Scientist: The target is Cmr5, a bacterial CRISPR type III-B/RAMP module-associated protein: MFCPLQPREPVVNAKSPPKQTWEQQRAKHAWDTVSKLTGDKERKEFGTQAKKLPVRILTSGLGPSLAFLRAKKYAPELSKALNDWIKECAWAKRATETSGADADLMQKIIHGDAEFLRLATDECMAYLQWLVRFAEAADLVDTE

The starting nanobody, numbered sequentially, is: EVQLVESGGGLVQAGGSLRLSCVASGITISGKFLAWYRQPPGNERDWVATIADKYAVYADSVKGRFTVSRDNAKNTLYLQMNSLEPEDTATYYCWDFDEQIWGQGTLVTVSS

Here is the predicted structure of the unmutated complex.
């Protein structure tokens, strides 16, 4: 008996299309980040900085924006979330060979090429959209 | 066996409302990260809404018109769709990220 290319019964747990799967993973990782935040001051700062960061990236670039957060010690969970998410990307894993296995995102930007910076910037912007959505839904931003 | 079964689709005129249901069996939906997607005819599946814990987030195209909710006692996820437009015509699917499963879908047709 020849097994057809399509299953005879509906595939209930079929993998989503690649682009939808990646978007779902961004959303889940962003939610896991937001839901683990503790402390009222830390949660509020995370939300405030997450909302500001896309504009900073567009105006100053990803590297300077991350350096600003590090220098001010603003929302360390935000910088960590971006670093952890970028580590999940296949193209970022290649960059580990040039920067070391435990290099953080800023080190990978410094030692990487323009292609890495472009990919990391696009991905961080897409991921931040989810962080902002969940931060707003969980009321982490300032409300007056 | 873990299953998600969508229902509540049908034909409705523009401006109308429908409530979709996604009944889960073999798993408990309480606290799970769940979503609604839709697939317009001839197109890819598009994200509609996500419920995470007690919080819900929506695609811009449905914000203010659609509401996702969950009833843990009935093990059911709902999508309340109001002010429906012809562009909302699609097969609607529920998705459980942790189990990585889709339901079979329920068709919504919005006519003018």
């Amino acid at each position: 008996m020849f097994c057809p290319l399509q299953p005879r019964e509906p595939v209930v747990n079929a993998k989503s299309p690649p682009k939808q799967t990646w978007e779902q993973q961004r959303a889940k990782h962003a939610w896991d980040t937001v839901s683990k935040l503790t402390g009222d001051k830390e949660r509020k700062e995370f939300g405030t900085q997450a909302k500001k960061l896309p504009v900073r990236i567009l105006t100053s670039g990803l590297g300077p924006s991350l350096a600003f957060l590090r220098a001010k010690k603003y929302a360390p969970e935000l910088s960590k979330a971006l670093n952890d998410w970028i580590k999940e990307c296949a193209w970022a894993k290649r960059a580990t060979e040039t920067s070391g296995a435990d290099a953080d995102l800023m080190q990978k930007i410094i030692h990487g090429d323009a292609e890495f910076l472009r990919l990391a910037t696009d991905e961080c912007m897409a991921y931040l959209q989810w962080l902002v959505r969940f931060a707003e839904a969980a009321d982490l931003v300032d409300t007056e | 066996e873990v299953q998600l079964v969508e229902s509540g689709g049908g034909l409705v005129q523009a401006g109308g409302s429908l409530r979709l249901s996604c009944v889960a069996s073999g798993i408990t939906i309480s606290g799970k990260f769940l979503a609604w997607y839709r697939q317009p005819p001839g197109n890819e599946r598009d994200w509609v809404a996500t419920i995470a814990d007690k919080y819900a987030v929506y695609a811009d195209s449905v914000k203010g018109r659609f509401t996702v909710s969950r009833d843990n006692a009935k093990n059911t996820l709902y999508l309340q769709m109001n002010s429906l437009e012809p562009e909302d015509t699609a097969t609607y699917y529920c998705w459980d990220f942790d189990e990585q499963i889709w339901g079979q879908g329920t068709l919504v047709t919005v006519s003018s």

Colleague: All structures and binding changes here are computed predictions, and none is confirmed by measurement.

Scientist: What do T50I and A52G, in the binder's CDR2, do in the first round?

Colleague: The variant is predicted to bind better and becomes the baseline. Thr50 only grazed the target's Phe134, whereas Ile50 packs against its Trp130, plausibly a good match of nonpolar surfaces. Gly52 gives up most of alanine's contact with target Trp31. The pose shifts, bringing binder Phe97 onto Ala27 and binder Gln100 onto Gln20. Neither mutation can be credited alone.

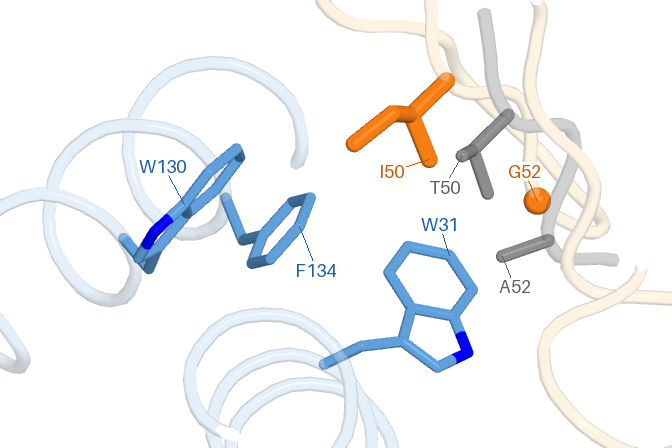
T50I and A52G near target Trp31, Trp130 and Phe134, with old side chains gray, new ones orange and target residues blue. Dashes in these pictures mark polar contacts in a single prediction; the discussion ignores those that don't recur across predictions.

Scientist: What about F33N, I50R and Y55V?

Colleague: Predicted binding is much weaker, and no reliable pose emerges. Phe33, in CDR1, lay against target Lys28, Trp31 and Phe134, Ile50 against Trp130, and Tyr55 against Trp31, Ala137 and Ala138. Polar asparagine and charged arginine probably suit this largely hydrophobic surface poorly.

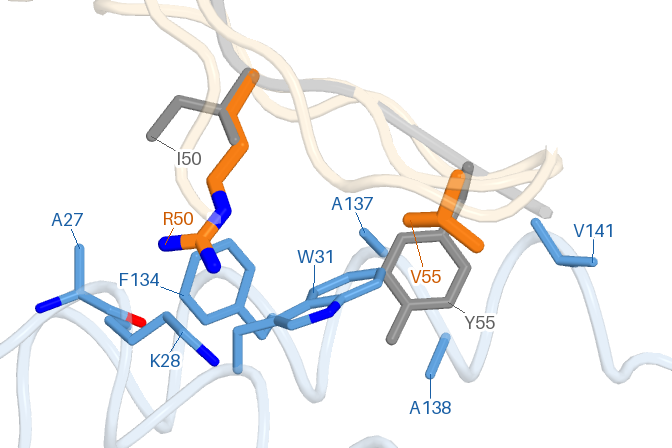
Y55V and I50R on the earlier pose, near target Trp31, Phe134 and Ala137.

Scientist: And F33I with F97Y in CDR3?

Colleague: That pair is predicted to bind far worse. Phe97 rested on the target helix at Gln24, Ala27 and Lys28. Branched isoleucine may fit Phe33's site badly, but without a dependable pose I cannot separate that from tyrosine's added hydroxyl.

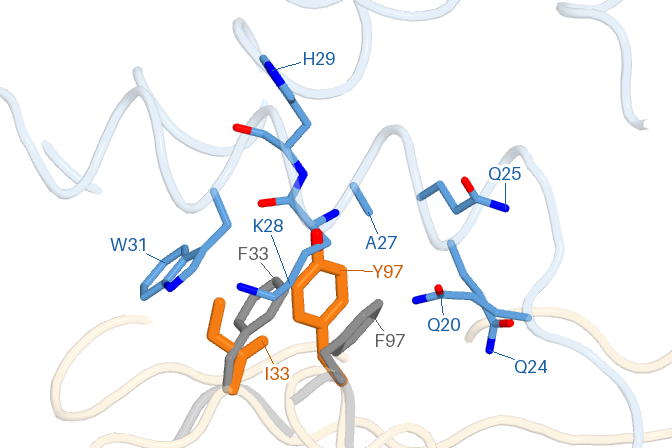
F33I and F97Y on the earlier pose, near target Gln24, Lys28 and Trp31.

Scientist: Suppose we take K54S and D98M.

Colleague: Predicted binding is sharply reduced, with no trustworthy placement. Lys54 had no consistent target contact, but Asp98 formed a salt bridge with target Lys28. Uncharged methionine cannot replace that, which may contribute.

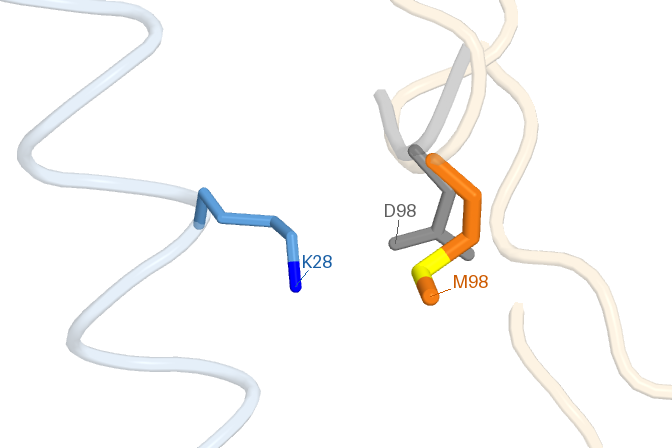
D98M on the earlier pose, beside target Lys28.

Scientist: How do K54R, Y55E and D98E fare?

Colleague: Together they are predicted to diminish binding greatly, leaving the pose uncertain. Two keep their charge, but Glu55 puts an acid where tyrosine covered target Trp31, Ala137 and Ala138. Burying that charge could be costly.

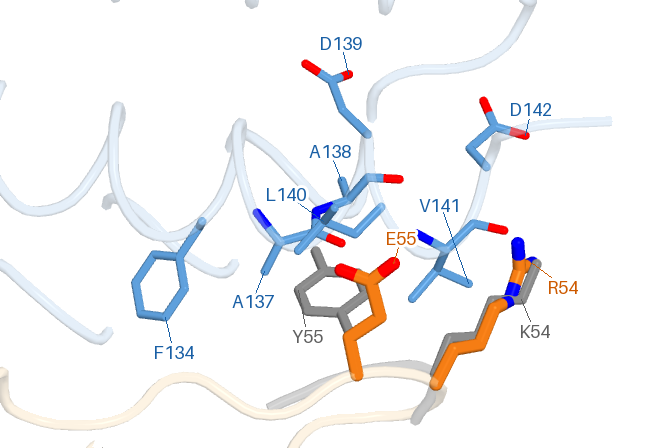
Y55E and K54R on the earlier pose, near target Ala137, Ala138 and Asp139.

Scientist: What happens with F33W and D53Y?

Colleague: The design is predicted to bind much worse, with no convincing pose. Phe33 already fitted against target Trp31, which Asp53 only brushed. Two larger rings might crowd that spot.

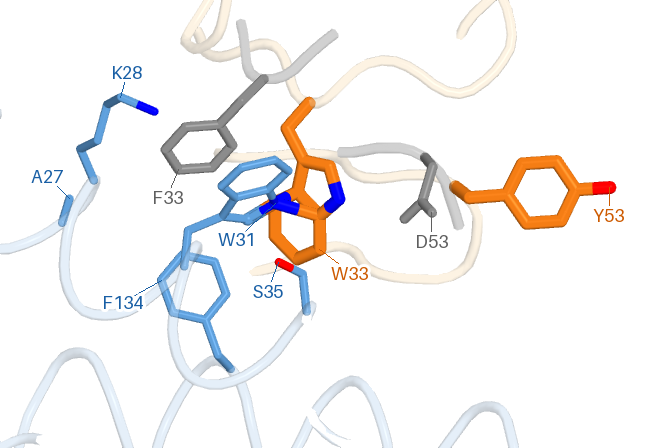
F33W and D53Y near target Lys28, Trp31 and Phe134.

Scientist: And F33L, A56V and F97V?

Colleague: Predicted binding is far weaker, and the placement is unresolved. Ala56 scarcely reached target Ala137, while both phenylalanines packed on the helix bearing Lys28. The replacements stay hydrophobic, so lost shape or reach may matter.

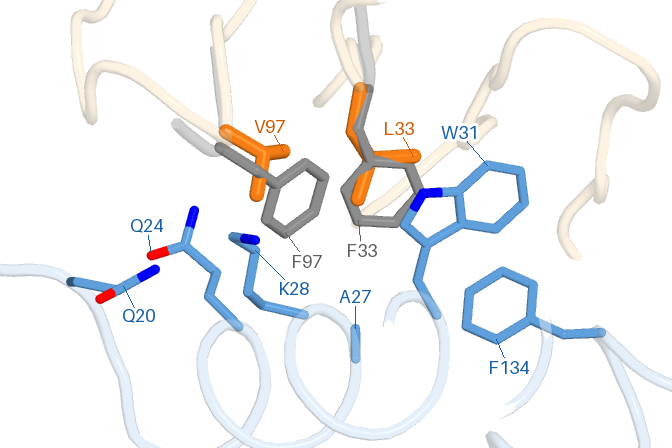
F33L and F97V on the earlier pose, near target Ala27, Lys28 and Trp31.

Scientist: What about K54Y with Q100H?

Colleague: These are predicted to diminish binding substantially, and no clear pose results. Lys54 had no stable partner, and Gln100 in CDR3 leaned on the target's loop residue Gln20. Those contacts do little to explain such a drop.

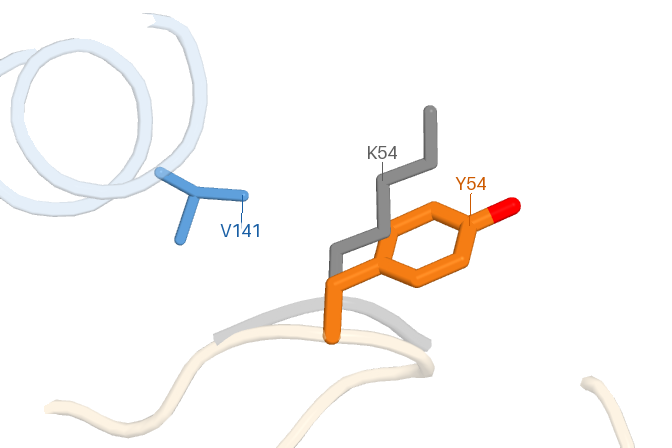
K54Y on the earlier pose, near target Val141.

Scientist: Next, F33M, I50T and Q100E?

Colleague: Predicted binding is greatly reduced, without a credible pose. Methionine replaces the ring against target Trp31, threonine reverses the change that reached Trp130, and glutamate puts charge beside Gln20. Any of these could be responsible.

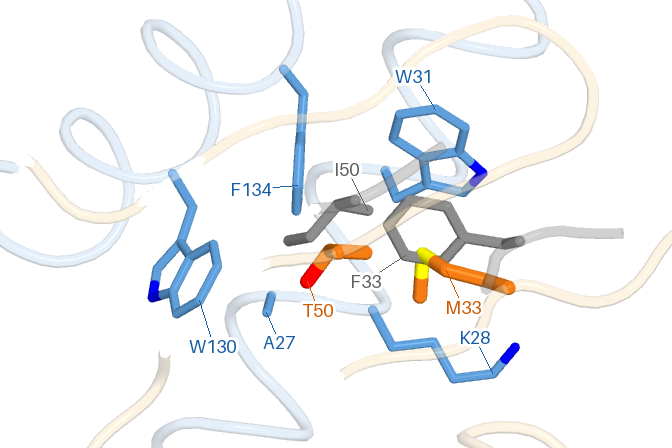
F33M and I50T near target Trp31, Trp130 and Phe134.

Scientist: And F33G with Y55V?

Colleague: The variant is predicted to bind far worse and finds no settled position. Both rings packed on target Trp31. Glycine has no side chain and valine is short, so that tryptophan probably loses much of its cover.

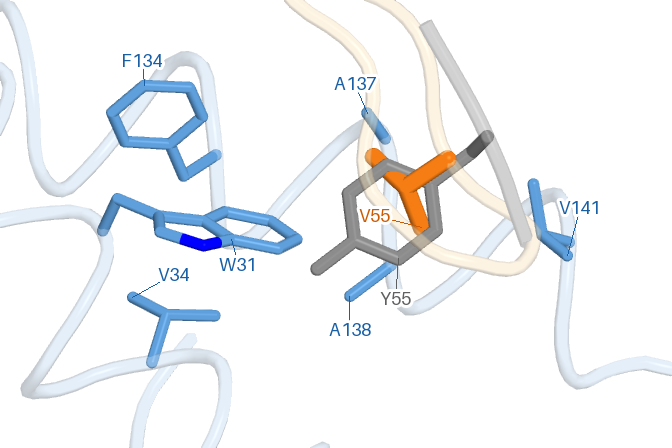
Y55V near target Trp31, Ala137 and Ala138.

Scientist: What comes of G52A, Y55L and F97Y?

Colleague: Predicted binding is improved, making this the new baseline. Ala52 restores packing on target Trp31, and binder Asp53 joins it. Leu55 keeps tyrosine's contacts with Trp31, Ala137 and Ala138, suggesting that a ring is unnecessary there. Tyr97 holds target Lys28, trading Gln24 and Ala27 for Gln20. Binder Trp95 loses Gln20, and the Asp98 salt bridge goes. Closer packing around Trp31 may outweigh those losses, though no mutation is isolated.

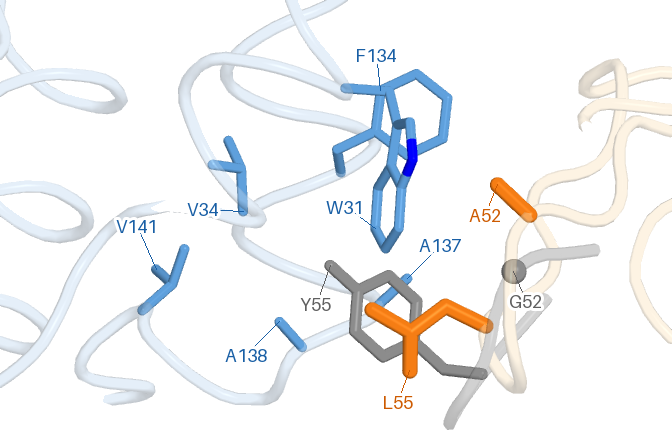
Y55L and G52A near target Trp31, Ala137 and Ala138.

Scientist: How about W95H and Q100S in CDR3?

Colleague: Predicted binding is much weaker, with the pose in doubt. Trp95 packed on target Gln24, and Gln100 on Gln20. The smaller replacements may offer too little surface.

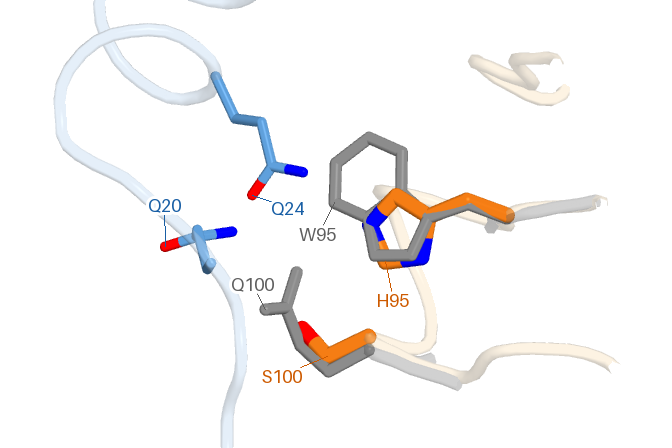
W95H and Q100S on the earlier pose, near target Gln20 and Gln24.

Scientist: And W95L with Q100T?

Colleague: This pair is predicted to bind far worse. Yet Leu95 still touches target Gln24, and Thr100 still touches Gln20. Binder Tyr97 loses Gln20, while Leu55 gains target Val141 and Asp98 regains its salt bridge. The contacts leave the drop unexplained, though tryptophan's broad ring may be missed.

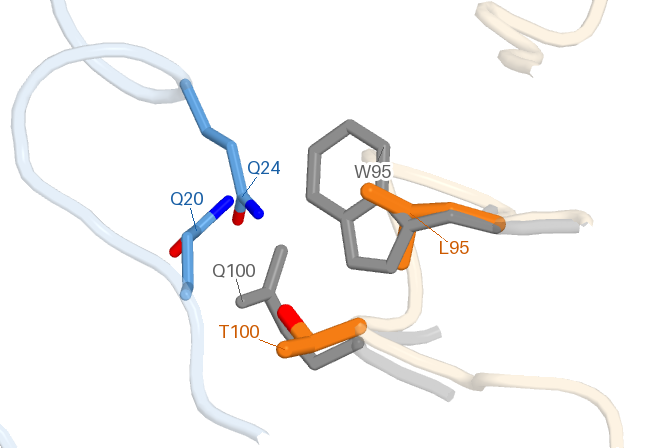
W95L and Q100T near target Gln20 and Gln24, with the old binder laid onto the new pose.

Scientist: What do I50L and L55N do?

Colleague: They are predicted to diminish binding strongly. Leu50 keeps target Trp130 and adds Phe134, but Asn55 retains only Ala137, losing Trp31 and Ala138. The pose shifts, separating binder Asp53 from Trp31 and binder Gln100 from Gln20. Polar asparagine on this nonpolar patch seems the likelier cause.

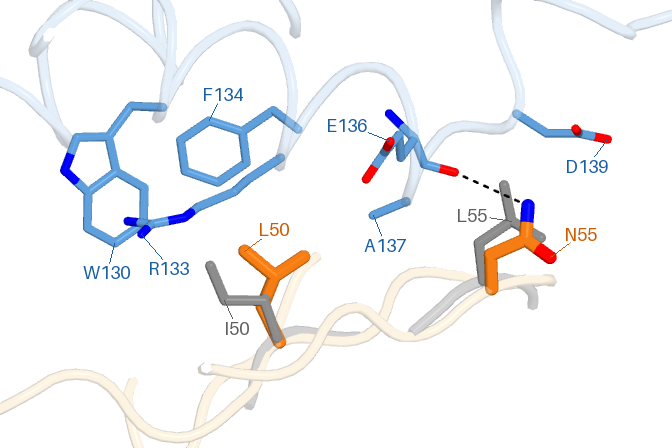
I50L and L55N near target Trp130, Phe134 and Ala137, with the old binder laid onto the new pose.

Scientist: And L55K with Y97L?

Colleague: Predicted binding is heavily reduced, and no pose is reliable. Lysine brings charge to leucine's site on target Trp31, Ala137 and Ala138, while Leu97 removes the ring that met Gln20 and Lys28. Either could hurt.

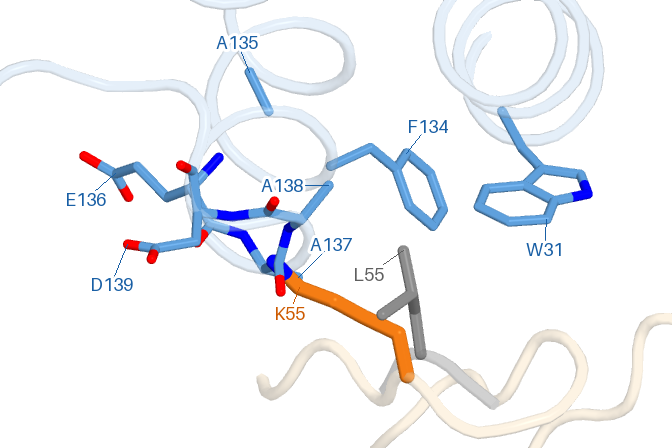
L55K on the earlier pose, near target Trp31, Ala137 and Ala138.

Scientist: What about F33M and Q100I?

Colleague: They are predicted to boost binding, and both carry forward. Met33 keeps phenylalanine's contacts with target Ala27, Lys28, Trp31 and Phe134, perhaps because its flexible chain molds to them. Ile100 still packs on Gln20. Binder Ile50 gains Phe134, Trp95 regains Gln20, and Tyr97 exchanges Gln20 for Ala27. F33M also appeared in a much weaker predicted binder, so its context evidently matters.

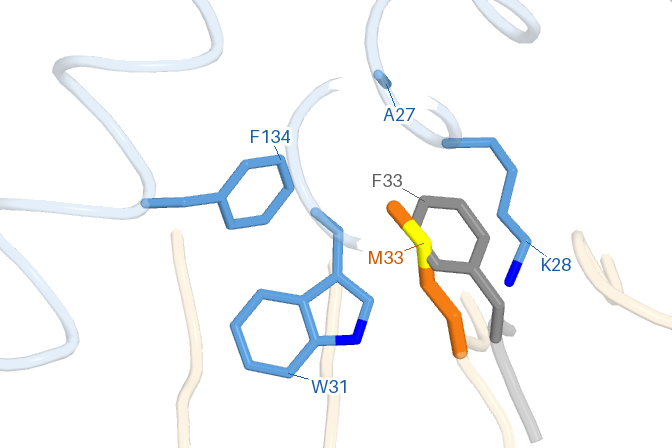
F33M near target Ala27, Lys28, Trp31 and Phe134.

Scientist: Which design is best overall?

Colleague: That last one, carrying F33M, T50I, Y55L, F97Y and Q100I. It is predicted to bind far better than the start, with moderate confidence in the interface. Its sequence is: EVQLVESGGGLVQAGGSLRLSCVASGITISGKMLAWYRQPPGNERDWVAIIADKLAVYADSVKGRFTVSRDNAKNTLYLQMNSLEPEDTATYYCWDYDEIIWGQGTLVTVSS

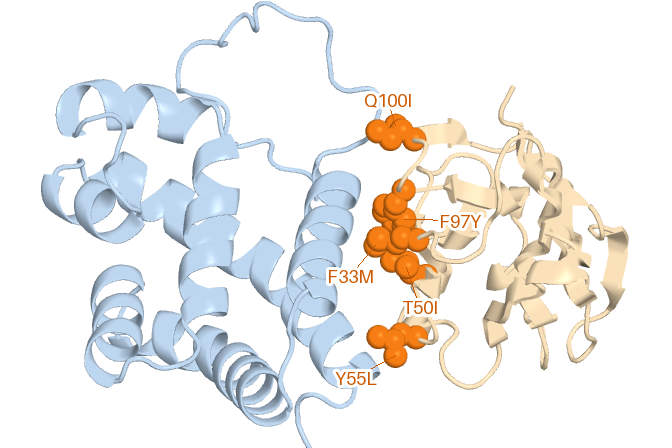
The final complex, with target pale blue, binder pale orange and side chains that differ from the start as orange spheres.

Scientist: So what does this target want from a binder?

Colleague: The predictions favor nonpolar cover for its helical residues Trp31, Trp130, Phe134, Ala137 and Ala138. On the binder, that means methionine or phenylalanine at 33, isoleucine at 50, a small residue at 52, and leucine or tyrosine at 55, supported by Trp47 and Val57.

Toward target Gln20, Gln24 and Lys28, they favor Trp95, an aromatic ring at 97, and isoleucine or glutamine at 100. Binder Tyr37 hydrogen-bonds to Gln24. Asp98 pairs with Lys28 in the final model, although that bridge comes and goes.

They disfavor charged or small polar residues at 33, 50 and 55, and smaller side chains at 95 and 97. Every round combined mutations, so each preference remains an inference.